Mutating a nanobody against ribosomal protein uL18

The starting design is a 126-residue nanobody modelled against a patch of strands and loops on large ribosomal subunit protein uL18 from Bartonella henselae.

Target: MVSSKDIIQRRARRVRRRIKMVSGNRLRLSIYRSNQNIYAQIIDDLRGCTLVSASTLDGDLKKSLKSGSDKEAAFAVGKLIAERAKKAGVNEVVFDRGAYVYHGRVKALAEAAREGGLNF

Starting design: QVQLVESGGGLVQAGGSLRLSCAVSGRISSNDFMGWFRQAPGKEREFVATIPWRGDFRLYADSVKGRFTISRDTAKNMVFLQMNSLKIEDTALYYCAVIPEGGVFASDPVAKVDYWGQGTQVTVSS

Residues are numbered sequentially along each chain, not by an antibody scheme. All structures and outcomes here come from computation, so "stronger" and "weaker" are predictions rather than measurements.

The nanobody's CDR2 lies against the target's strands. P52 rests on target Y32, and F57 covers target Y32, Y39 and S53. Backbone hydrogen bonds join R54 to target Y32, and D56 and R58 to target Q41. F33 in CDR1 also meets target Y39. In CDR3, E101 hydrogen-bonds to target S34, N37 and Y39, while F105 leans on target L57 and D58. Framework T69 bonds to the backbone of target G48.

Each step mutates the nanobody and is compared with the reference, the best design so far.

1. With R54->W, G55->N and D56->V in CDR2 and F105->Y in CDR3, the design is expected to be a far weaker binder. No reliable pose emerges. The mutations fall on residues whose backbones bond to target Y32 and Q41, the flexible glycine between them, and the ring against target L57. Any of them could be responsible, and the starting design remains the reference.

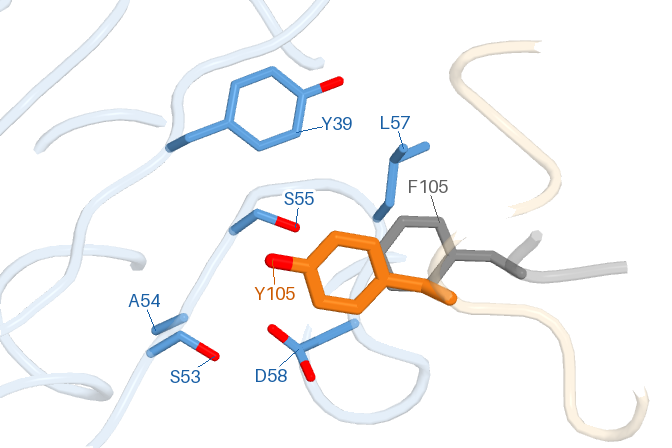
F105->Y near target Y39, S55, L57 and D58, with the old side chain gray, the new one orange and target residues blue. Each close-up shows one of several predicted models, with close polar atoms joined by dashes; some don't hold up in repeat predictions, and the text doesn't count them.

2. N31->D in CDR1, P52->L and R54->I in CDR2, and A106->D in CDR3 are together predicted to be advantageous. Where N31 only grazed target N35, D31 hydrogen-bonds to target Y32 and contacts S34. L52 reaches both target Y32 and Y39, plausibly because leucine extends further over the rings than proline. I54 gives up the backbone bond to target Y32, and D106, like the alanine, makes no lasting contact. F57 trades target Y32 for A40 and A54, and T69 loses its bond. No mutation can be credited alone, and all four enter the new reference.

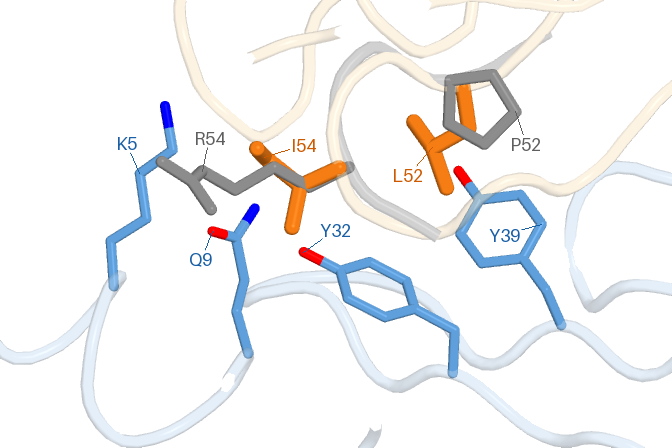
P52->L and R54->I near target K5, Q9, Y32 and Y39, with the old binder laid onto the new pose.

3. The predicted effect of L52->D in CDR2 and F105->Y in CDR3 is strongly negative, and both are dropped. The complex cannot be placed with confidence. Aspartate puts a charge where leucine lay against target Y32 and Y39, which is likely to be costly. However, the tyrosine near target L57 and D58 also appeared in step 1 and may contribute.

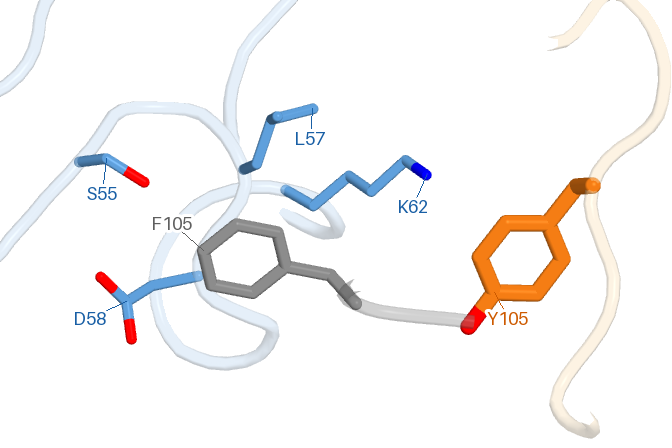
F105->Y near target S55, L57, D58 and K62, with the variant laid onto the earlier pose.

4. D31->N in CDR1, I54->N and R58->M in CDR2, and D108->N in CDR3 score far below the reference, which stands. No dependable pose is found. Of these positions, only D31 had firm contacts, with target Y32 and S34. Neutral asparagine may accept the tyrosine's hydrogen bond less well, though the other mutations cannot be cleared.

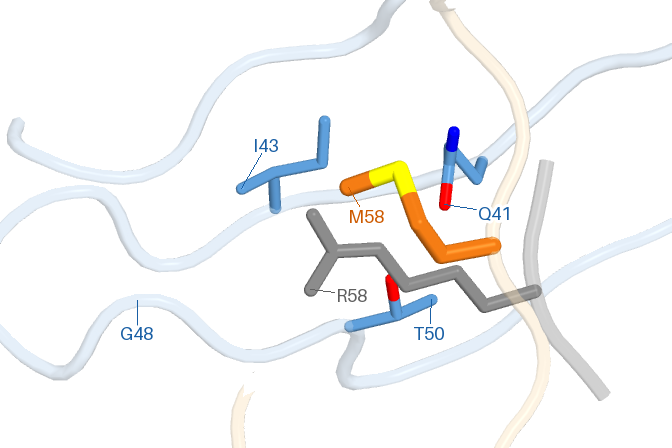
R58->M near target Q41, I43, G48 and T50.

5. Combining F33->L in CDR1 with I54->N, F57->I and L59->Y in CDR2 gives what is expected to be a weaker binder, so the reference is unchanged. L33 loses target Y39. I57 keeps target Y39, A40 and Q41 but no longer covers S53 to S55, while N54 and Y59 only brush the surface. The pose shifts, and D56 exchanges its backbone bond to target Q41 for a salt bridge with target R28. New hydrogen bonds from CDR1 apparently do not compensate, suggesting that broad rings suit positions 33 and 57.

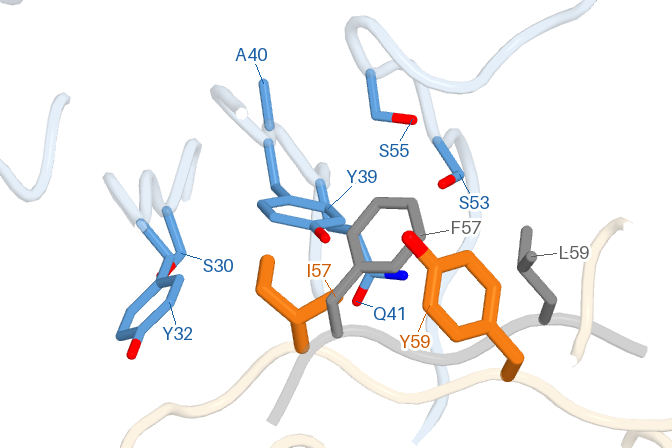
F57->I and L59->Y near target Y32, Y39, A40, Q41, S53 and S55.

6. D31->N in CDR1, L52->A and D56->N in CDR2, and A111->G in CDR3 are predicted to be severely damaging and are discarded. The model offers no trustworthy pose. Alanine is probably too short to span target Y32 and Y39, and D31 again loses its charge. D56 bonded to target Q41 through its backbone and A111 had no steady contact, making those mutations less obvious suspects.

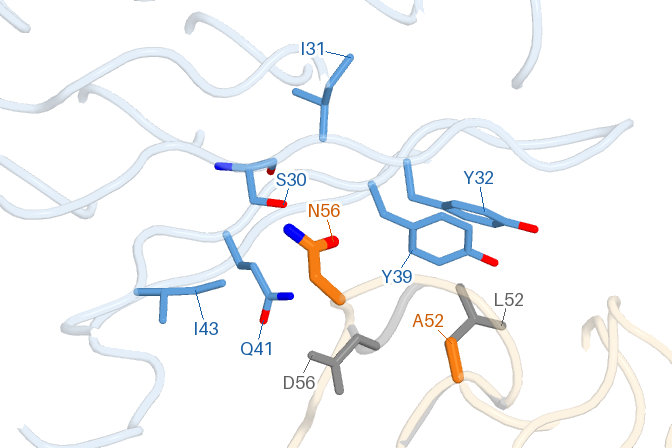
D56->N and L52->A near target Y32, Y39, Q41 and I43, with the variant laid onto the earlier pose.

7. G102->K and F105->W, both in CDR3, score below the reference and are not kept. Position 102 goes from skimming target L57 to skimming Q36. The larger W105 retains target L57 and reaches Y39 and S55, but leaves D58. E101 also gains contact with target L57. These contacts do not readily explain the decline.

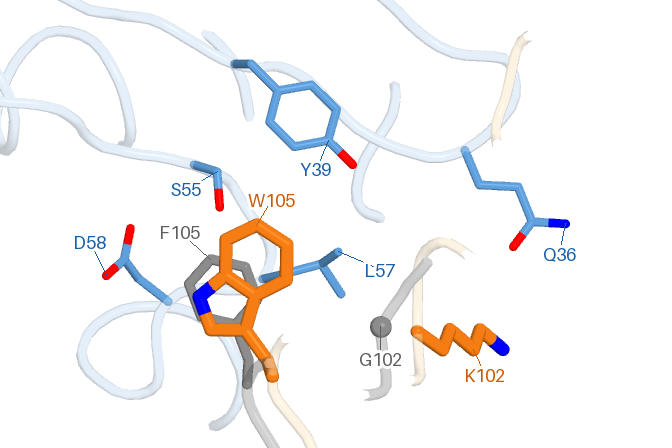
F105->W and G102->K near target Q36, Y39, S55, L57 and D58.

8. For D31->N in CDR1 with L52->P, D56->G and R58->M in CDR2, the predicted effect is strongly negative, leaving the reference in place. The pose is too uncertain to read. Positions 31 and 52 revert to their starting residues, which may undo step 2's gains on target Y32 and Y39. The simultaneous changes beside target Q41 prevent a firm assignment.

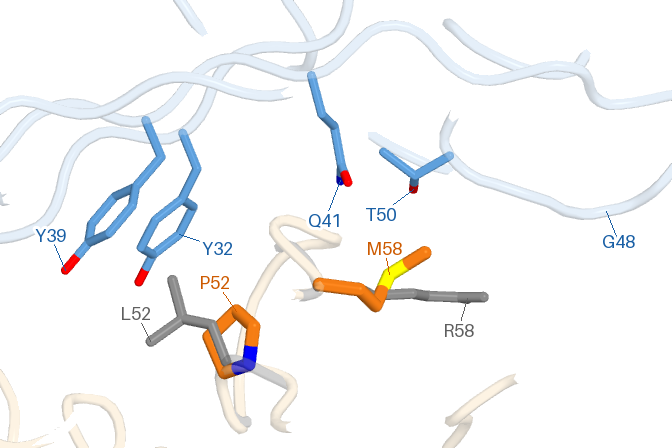
R58->M and L52->P near target Y32, Y39, Q41, G48 and T50, with the variant laid onto the earlier pose.

9. The CDR2 pair F57->Y and R58->W is expected to make a much weaker binder and is set aside. No convincing pose results. Tyrosine adds a hydroxyl to a ring lying across the target's strands, while tryptophan adds rigid bulk where arginine lightly met target Q41, G48, T50 and S53. Crowding is possible, but this step cannot say from which residue.

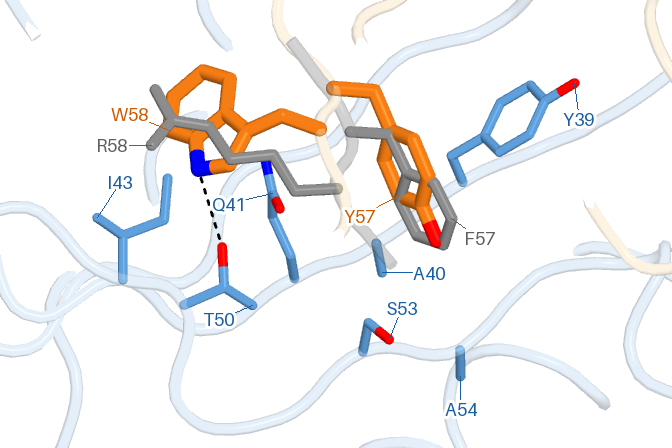
F57->Y and R58->W near target Y39, A40, Q41, T50, S53 and A54.

10. D31->N in CDR1 and I54->R in CDR2 score far below the reference, which again stays. The nanobody has no well-defined placement. The aspartate that bonded to target Y32 is gone, and a positive charge returns near the target's basic N-terminal region. Both residues were present in the starting design, so their cost seems to depend on the surrounding sequence. Every variant with D31->N has fared badly, though never with that mutation alone.

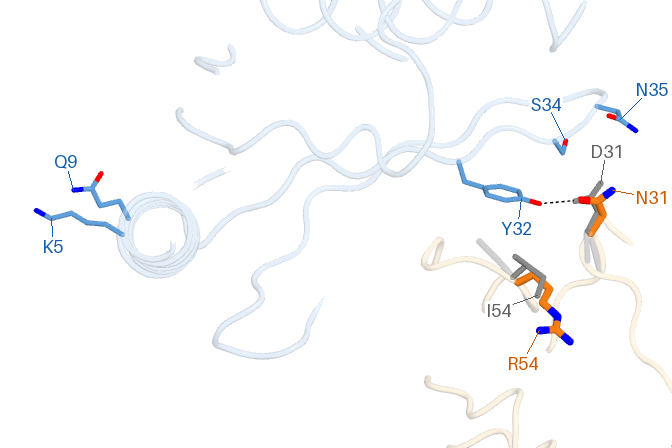
D31->N and I54->R near target K5, Q9, Y32, S34 and N35.

11. F33->P in CDR1, F57->Y in CDR2, and E101->V and G102->N in CDR3 are predicted to be highly damaging, and none is retained. There is no credible pose to inspect. Valine cannot reproduce E101's side-chain hydrogen bonds to target S34, N37 and Y39, and proline removes the ring that met target Y39. Those losses could explain the result whatever Y57 and N102 do.

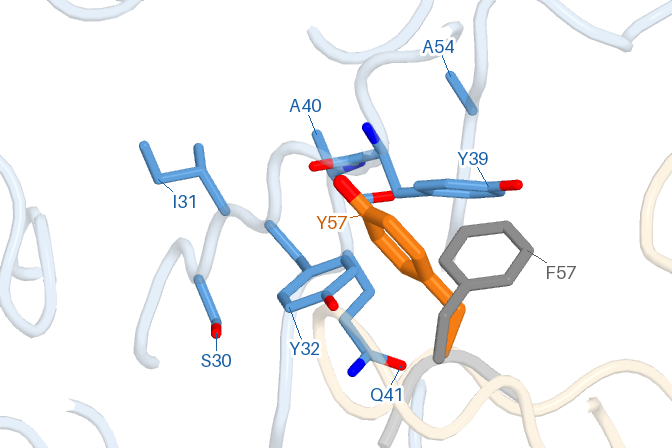
F57->Y near target Y32, Y39, A40, Q41 and A54, with the variant laid onto the earlier pose.

12. With G55->V, D56->G and F57->Y in CDR2 and F105->M in CDR3, the design is expected to be a stronger binder. V55 presses against target Y32, which glycine only grazed, and takes over the backbone bond to target Q41 from position 56. Y57 keeps most of the phenylalanine's coverage and adds a hydrogen bond to target S55. M105 only brushes target L57, which F33 now reaches. Since F57->Y and D56->G also appeared in poorly scoring variants, their companions evidently matter. All four mutations pass into the new reference.

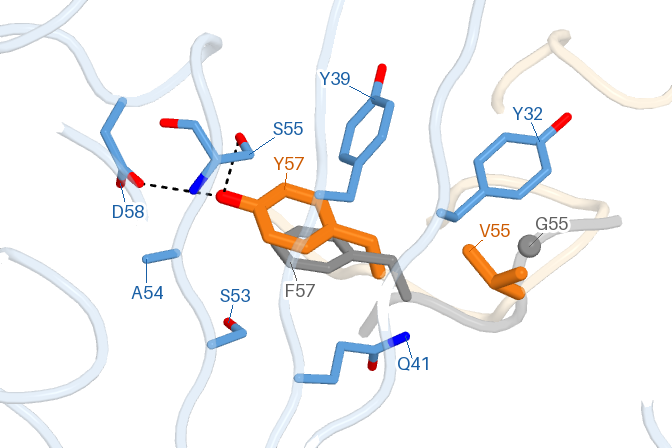
F57->Y and G55->V near target Y32, Y39, Q41, S53, A54 and S55.

13. R58->E in CDR2 and D108->G in CDR3 score above the reference and are carried forward. Position 58 stays peripheral, moving from light contact with target Q41 and T50 to S53, and position 108 remains off the interface. The main gain is at D106, which now lies against target L57 and forms a backbone-to-backbone hydrogen bond with it, despite approaching the like-charged target D58. Glycine may let CDR3 settle there, or glutamate may suit this generally basic target. The step does not separate these explanations.

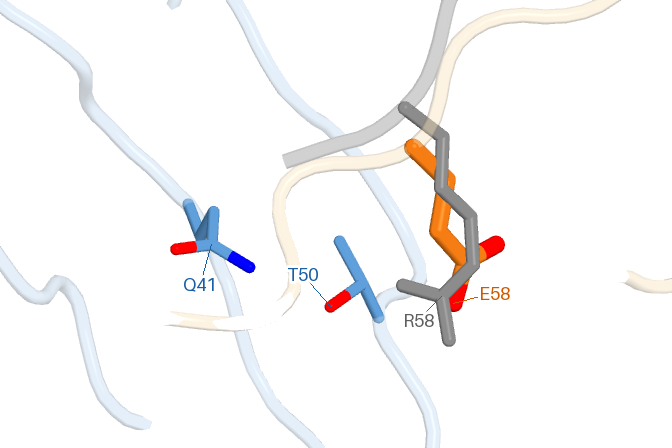
R58->E near target Q41 and T50.

14. The predicted effect of L59->R in CDR2 with E101->Q, G102->N and D106->P in CDR3 is strongly negative, so the reference holds. Q101 loses the hydrogen bonds to target S34, N37 and Y39, suggesting that they need a carboxylate. P106, which has no backbone NH, touches target L57 and K62 but lacks the earlier bonds to target L57 and G59. N102 stays marginal. Added contact with target L57 from R59 and V104 apparently cannot replace the polar interactions.

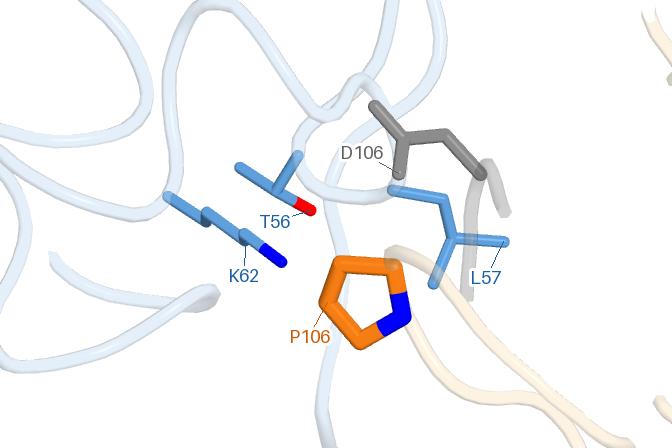
D106->P near target T56, L57 and K62, with the old binder laid onto the new pose.

15. F33->Y in CDR1, Y57->Q in CDR2, and E101->M and M105->L in CDR3 are predicted to be very damaging and are not adopted. The pose cannot be established. Glutamine removes the ring spread over the target's strands, and methionine removes the carboxylate bonded to target S34, N37 and Y39. These seem likelier causes than the milder changes near target L57.

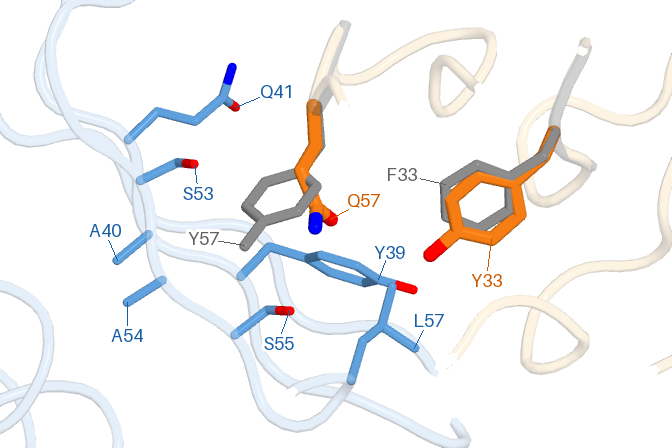
Y57->Q and F33->Y near target Y39, Q41, S53, S55 and L57, with the variant laid onto the earlier pose.

The best design is the one from step 13, which also carries the mutations of steps 2 and 12. It scores far above the starting design, and its interface is modelled with confidence.

Final design: QVQLVESGGGLVQAGGSLRLSCAVSGRISSDDFMGWFRQAPGKEREFVATILWIVGYELYADSVKGRFTISRDTAKNMVFLQMNSLKIEDTALYYCAVIPEGGVMDSGPVAKVDYWGQGTQVTVSS

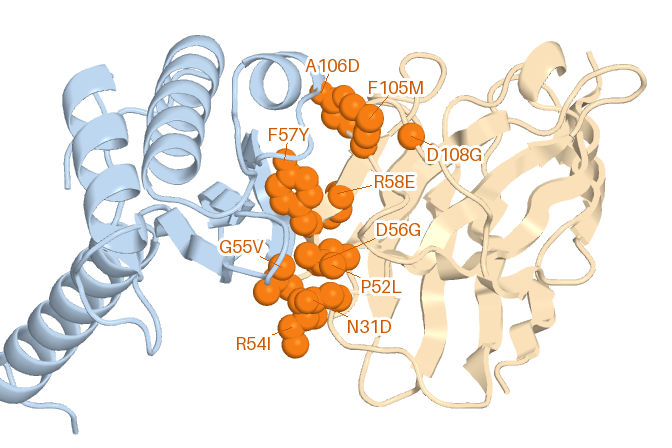
The final complex, with the target pale blue, the binder pale orange and side chains that differ from the start as orange spheres.

The predictions favor a binder that covers target Y32 and Y39 with nonpolar side chains, here F33, L52, I54 and V55. They favor an aromatic ring at binder position 57, lying across target Y39, Q41 and S53 to S55, where tyrosine can also hydrogen-bond. Around this core they favor carboxylates: D31 for target Y32, and E101 for target S34, N37 and Y39. Backbone bonds from V55 to target Q41 and from D106 to target L57 complete the interface.

They disfavor variants that neutralize D31 or E101, shrink or charge L52, remove the ring at 33 or 57, or put proline at 106. Larger rings at 58 or 105 also appear only in lower-scoring designs. Because every step changes several residues, these preferences are inferences from combinations.